# Mutations of a minibinder designed against methylmalonyl-CoA epimerase

The starting design is a helical minibinder of 71 residues, set against a bacterial methylmalonyl-CoA epimerase. All structures and effects reported here come from computation, not experiment.

Target sequence: MDLFKVGELYHVGIAVHDALKVAKLYSDVLGLKIEHDETVPDQGVRAIMLSNDKSNSSAIELLEPVVENSSISKFLEKRGEGMHHICYLVEDINVGIKFLEDKNIEMIDRVPREGLNSTIVAFAHPKSLNGVLIELAQKV

Starting binder sequence: MNIDEMNEEELKEEALQIAKDNLGEEEFEERKEELEEALDKLSVKTIRSILLAMEWGAPIMMYKHVIRYAQ

Binder helix 1 meets the target loop at Glu68 and Asn69, while helix 3 runs past target Ser71, Ile108 and His125. The binder's next loop, from Gly57 to Met61, lies against target Gln43, His84 and Phe123. Helix 4 faces target Asp42 and the stretch from Met107 to Arg113. Every mutation is in the binder, and each mutant is built from and compared with the best design so far, called the reference.

## 1. Asn22→Gln/Tyr69→Trp

Asn22 in helix 1 hydrogen-bonds to the backbone of target Glu68 and Asn69. Tyr69 in helix 4 bonds to the backbone of target Met107 and Ile108, and to Arg110. For this mutant, the predicted strength of binding grows, and it becomes the reference. Gln22 keeps the Asn69 bond, while Trp69 bonds to target Ile108 and Arg110 and rests against the latter. The broad indole may suit the arginine, though neither mutation is isolated.

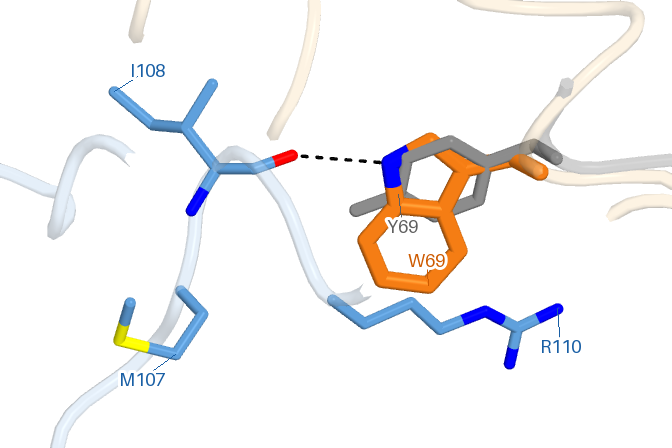
Tyr69→Trp beside target Met107, Ile108 and Arg110, with the old side chain gray, the new one orange and target residues blue. These views use one predicted model apiece and draw its polar contacts as dashes; some don't hold up in repeat predictions, and the text doesn't count them.

## 2. Glu55→Ile/Pro59→Asp

Glu55 in helix 3 forms a salt bridge with target Lys74. Pro59, in the loop, contacts target Gln43 and Phe123, and its backbone bonds to Arg113. With both mutations in place, predicted binding falls sharply. The mutant cannot be placed reliably, so its contacts are unknown. Losing the salt bridge or putting a charge near the target's phenylalanine could each be responsible.

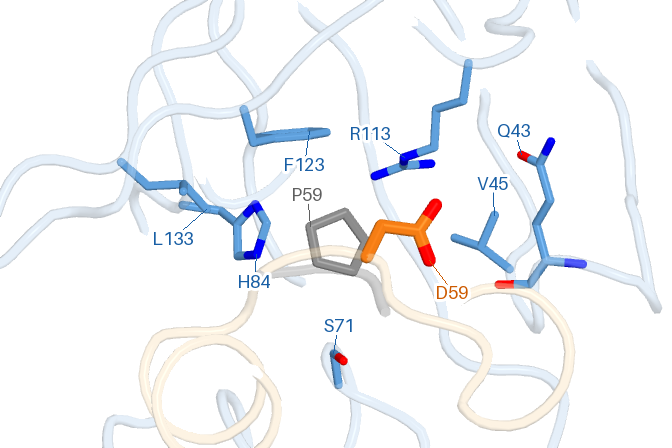
Pro59→Asp among target residues including Gln43, Arg113 and Phe123.

## 3. Gly57→Ser/Arg68→Met

The backbone of loop residue Gly57 bonds to target Ser71 and His84. Arg68 in helix 4 pairs with target Asp42 and lies along Arg113. Of the reference and this mutant, the better predicted binder is the reference. Ser57 retains the backbone bonds and adds contact with target Phe75, while Met68 rests on Val111. The loss of arginine's charge is a plausible cause, although binder Lys64 now pairs with target Asp42.

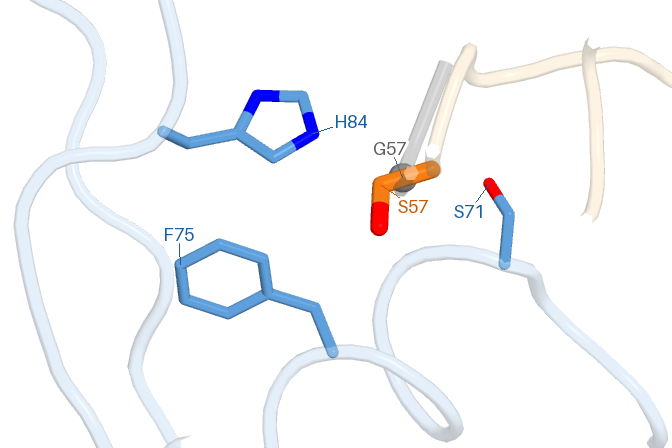
Gly57→Ser with target Ser71, Phe75 and His84.

## 4. Lys64→Glu

Lys64 in helix 4 only grazes target Asp42. For this mutant, the computed strength of binding shrinks. Glu64 brings a negative charge close to the aspartate, and repulsion is the likely cost. Even a light contact can be sensitive to charge.

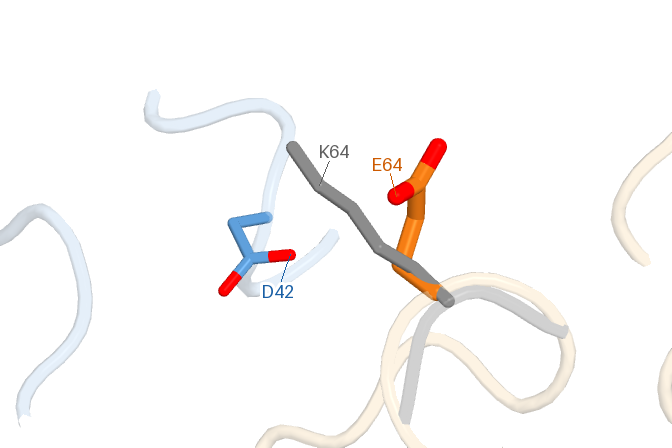
Lys64→Glu near target Asp42.

## 5. Asp21→Leu/Arg68→Ile

Asp21 in helix 1 hydrogen-bonds to target Asn69 and lies against Glu68 despite their like charges. Arg68 bridges to target Asp42. With these mutations in place, modelled binding drops steeply. Leu21 contacts target Asn69 without bonding, and Ile68 lies against Val111. Both swaps exchange a polar interaction for simple packing, which probably suits these exposed polar groups poorly.

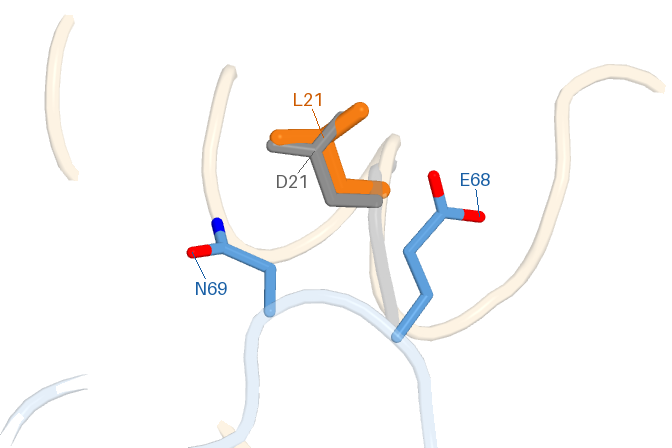
Asp21→Leu with target Glu68 and Asn69.

## 6. Gln22→Asn/Trp69→Leu

Gln22 bonds to the backbone of target Asn69, and Trp69 engages target Ile108 and Arg110. Between the two designs, the reference is predicted to bind better. Asn22 recovers its original backbone bonds, but Leu69 merely brushes target Arg110. Leucine has neither a flat ring nor a side-chain donor, making it the likelier cause, although the mutations are not separated.

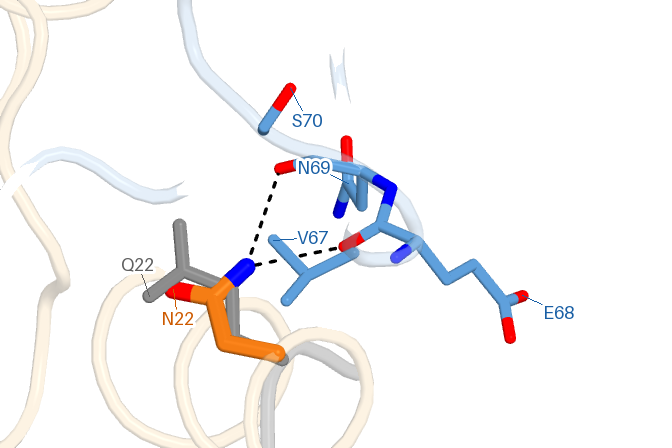
Gln22→Asn beside the target loop from Val67 to Ser70.

## 7. Ser49→Thr/Arg68→Ala

Ser49 in helix 3 bonds to target Glu106 and, through its backbone, to His125. Arg68 contacts target Asp42 and Arg113. The predicted strength of binding shrinks greatly. Thr49 keeps the Glu106 bond but not the His125 bond, and Ala68 scarcely reaches target Arg110 and Val111. Removing the long, charged arginine is probably the more disruptive change.

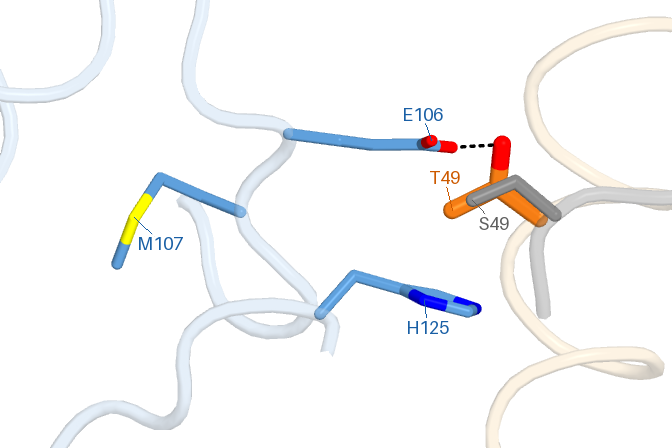
Ser49→Thr with target Glu106, Met107 and His125.

## 8. Gln22→Ile

Gln22 offers its amide to the backbone of target Asn69. With isoleucine in place, predicted binding falls. Ile22 touches that residue but cannot bond to it, and neighbouring Asp21 loses its hold on the same target loop. The exposed backbone appears to favor a polar partner.

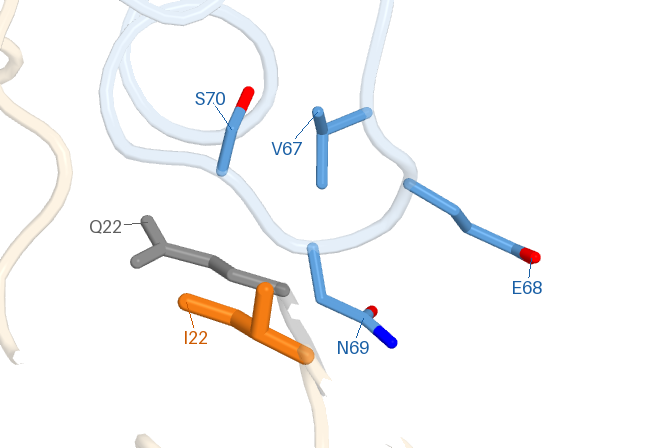
Gln22→Ile beside target Val67, Glu68, Asn69 and Ser70.

## 9. Asp4→Trp/Asp21→Asn

Asp4, near the binder's N terminus, has no consistent target contact, while Asp21 bonds to target Asn69. The better predicted binder of the pair is the reference. Trp4 just reaches target Lys127, and Asn21 touches Asn69 without the bond. Relieving the like-charge contact with target Glu68 brings no net benefit here, perhaps because that bond is lost.

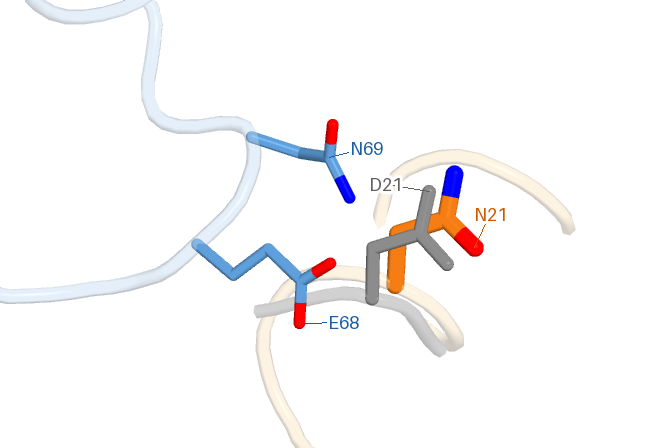
Asp21→Asn with target Glu68 and Asn69.

## 10. Met54→Asn

Met54 in helix 3 rests against target Ser71. For this mutant, the computed strength of binding grows, and it becomes the reference. Asn54 makes only light contact with target Ser71 and Lys74. Elsewhere, binder Trp56 gains contact with target Phe75, and Asp21 leaves Glu68 and bonds to Asn69 through its backbone instead. A small polar residue may suit this polar patch, but the contacts do not clearly explain the gain.

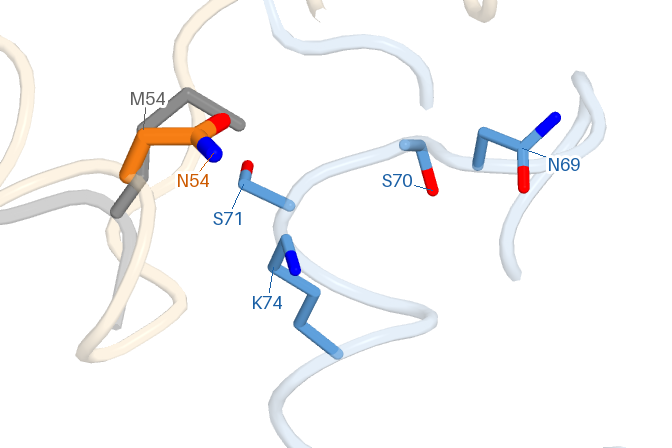
Met54→Asn with target Asn69, Ser70, Ser71 and Lys74.

## 11. Asn54→Tyr/Trp56→Asn

Asn54 lightly touches target Ser71 and Lys74. Trp56, also in helix 3, spreads across target Phe75, Arg79, His84, Pro126 and Leu133. With these mutations in place, modelled binding falls. Tyr54 bonds to target Asn69 and leans on Ser71 and Lys74, while Asn56 bonds to Arg79 and touches Pro126. The new bonds may not offset added bulk at one position or lost packing at the other.

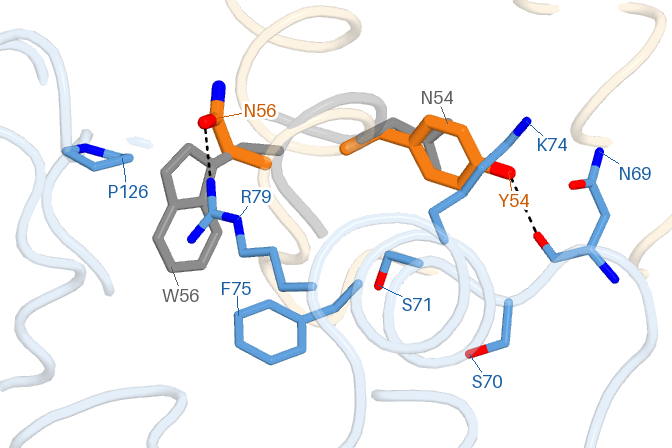
Asn54→Tyr and Trp56→Asn with target residues including Asn69, Lys74, Arg79 and Pro126.

## 12. Arg31→His/Trp56→Gln

Arg31 in helix 2 has no regular target partner, while Trp56 covers the patch around target Phe75 and Pro126. Of the two designs, the mutant is predicted to bind better, and it becomes the reference. His31 also stays clear of the target, and Gln56 retains only the Pro126 contact. The tryptophan's broad packing is thus dispensable, but the contacts neither explain the gain nor assign it to either mutation.

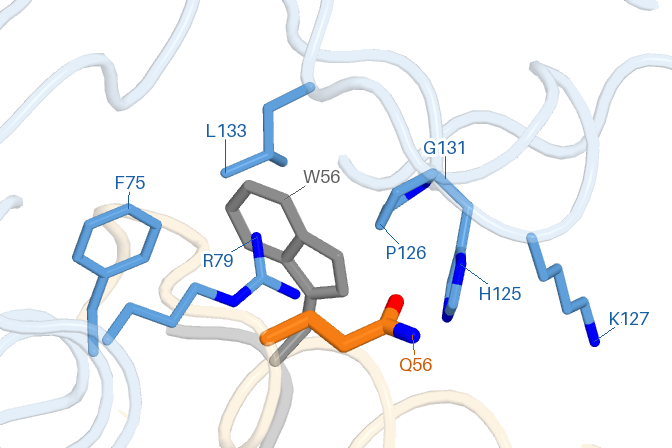
Trp56→Gln among target residues including Phe75, Arg79, His125 and Pro126.

## 13. Met61→Asn/Trp69→Gln

Loop residue Met61 lies against target Asp42, Gln43 and Val67, and shares a backbone hydrogen bond with Asp42. Trp69 rests on target Arg110. The predicted strength of binding shrinks drastically, and no dependable bound arrangement emerges. Two large, mostly nonpolar side chains become smaller amides, so lost packing at either site or both is a reasonable explanation.

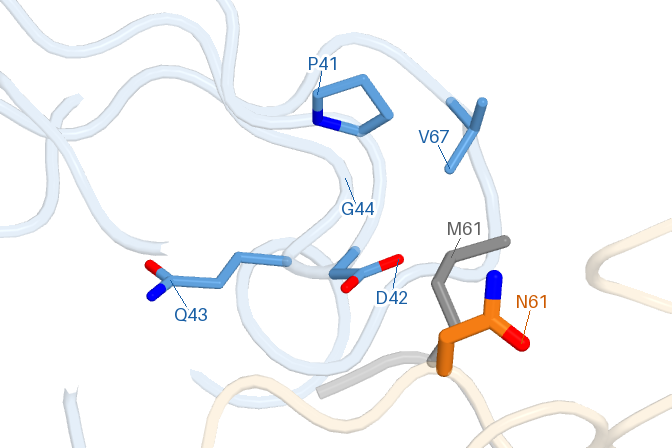
Met61→Asn with target Pro41, Asp42, Gln43, Gly44 and Val67.

## 14. Ala53→Val/Gly57→Asn

Ala53 in helix 3 sits against target Ile108 and His125, and the Gly57 backbone bonds to target His84. With both replaced, computed binding falls sharply. The mutant's position on the target is too uncertain to assign contacts. Larger side chains may crowd a place where the binder's backbone comes close to the target.

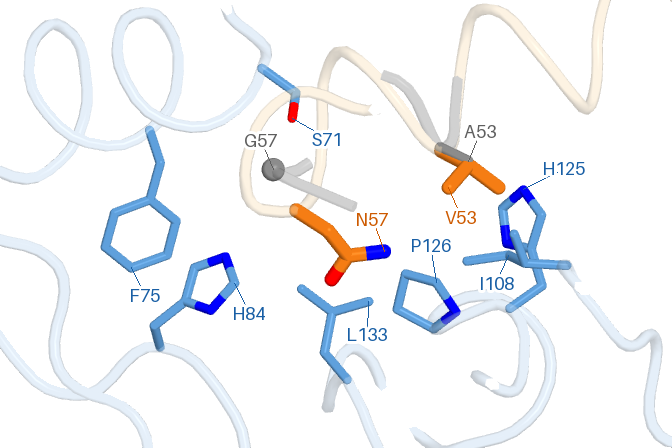
Ala53→Val and Gly57→Asn, overlaid on the reference's pose, with target residues including His84, Ile108 and His125.

## 15. Ile18→Arg

Ile18 in helix 1 makes slight contact with target Asn69 and Lys74. Of the two designs, the reference is by far the better predicted binder. Arg18 presses against target Lys74, bringing positive charges together, and binder Ser49 loses a bond to target Lys127. Repulsion is the likely cause, although losing the isoleucine might also disturb the binder's own packing.

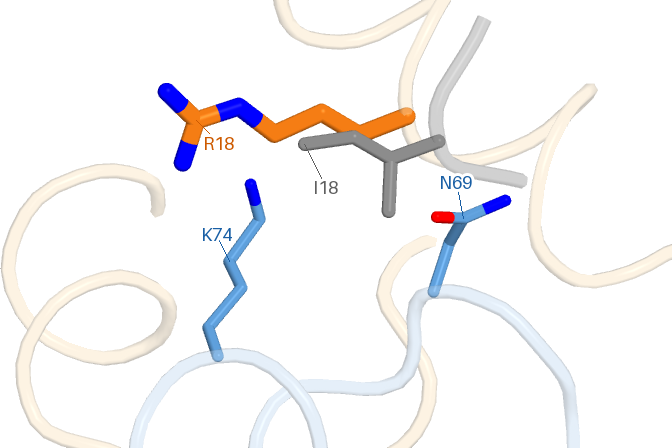
Ile18→Arg with target Asn69 and Lys74.

## 16. Asp21→Glu

Asp21 touches target Glu68 and bonds to Asn69. For this mutant, the modelled strength of binding shrinks. Glu21 keeps both the charge and the Asn69 bond but no longer contacts Glu68. That bond alone therefore cannot explain the preference for aspartate, whose shorter reach may fit the loop better.

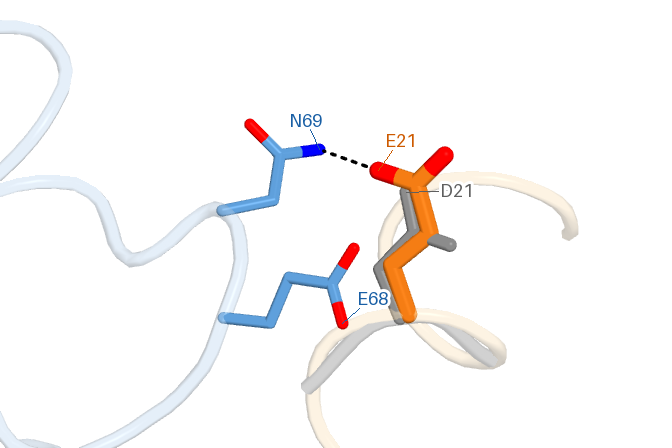
Asp21→Glu with target Glu68 and Asn69.

## 17. Gln56→Met/Arg68→Leu

Gln56 touches target Pro126. In this reference, Arg68 pairs with target Asp109, bonds to the Val111 backbone and lies along Arg113. With these mutations in place, predicted binding plunges. Met56 keeps the Pro126 contact, whereas Leu68 only skims target Asp109, Arg110 and Val111. The arginine's lost polar interactions are again the likelier cause.

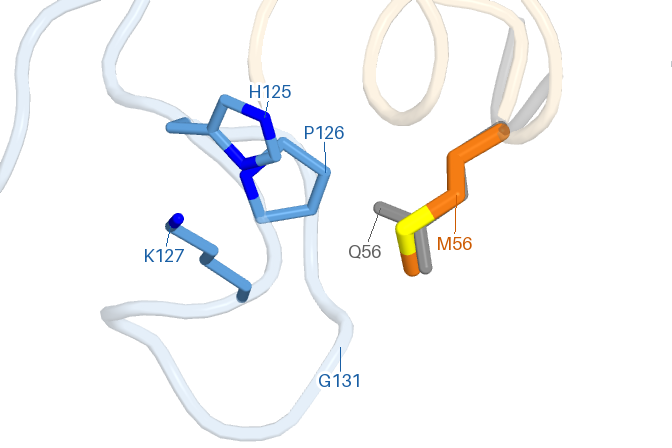
Gln56→Met with target His125, Pro126, Lys127 and Gly131.

## 18. Asp21→Lys/Lys64→Gln

Asp21 bonds to target Asn69 beside Glu68, and Lys64 now forms a salt bridge with target Asp42. The better predicted binder of the two is the reference. Lys21 touches target Asn69 but does not pair with Glu68, and Gln64 only brushes Asp42 and Arg113. A hydrogen bond and a salt bridge are lost without replacement, and either could matter.

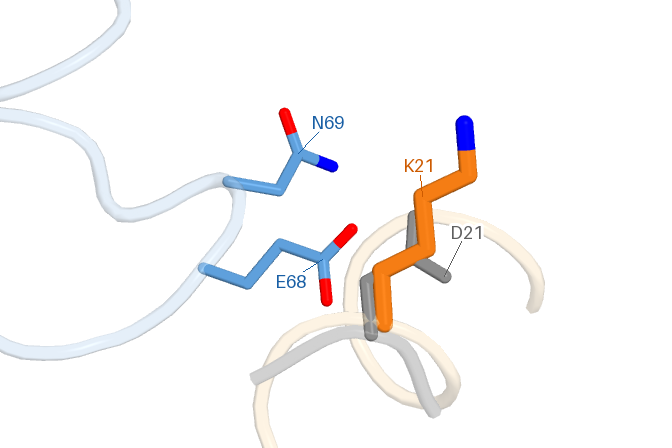
Asp21→Lys with target Glu68 and Asn69.

## Final design and what the target favors

The best design is mutant 12, carrying Asn22→Gln/Arg31→His/Met54→Asn/Trp56→Gln/Tyr69→Trp. It is predicted to bind far better than the starting design, and its interface is modelled with confidence.

Final binder sequence: MNIDEMNEEELKEEALQIAKDQLGEEEFEEHKEELEEALDKLSVKTIRSILLANEQGAPIMMYKHVIRWAQ

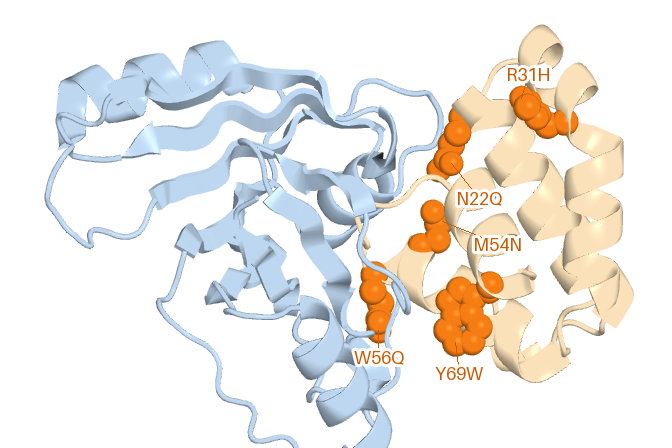
The final complex, with the target pale blue, the binder pale orange and the side chains that differ from the start as orange spheres.

The predictions favor a close-fitting centre, with small binder residues Ala53 and Gly57 against target Ile108, His125 and His84. Beside them, Pro59 packs against target Phe123 and Met61 against Val67. On helix 4, they favor positive side chains, Lys64 and Arg68, for target Asp42 and Asp109, and an aromatic Trp69 against target Arg110. Much of this evidence comes from paired mutations, so individual contributions remain uncertain.

The rest of the interface appears to prefer modest polar side chains: binder Asp21 and Gln22 at target Asn69, Ser49 at Glu106, Asn54 near Lys74 and Gln56 at Pro126. The predictions argue against a positive charge at binder position 18, a negative charge at 64, nonpolar replacements at 21, 22 or 68, and added bulk at 53 and 57 together.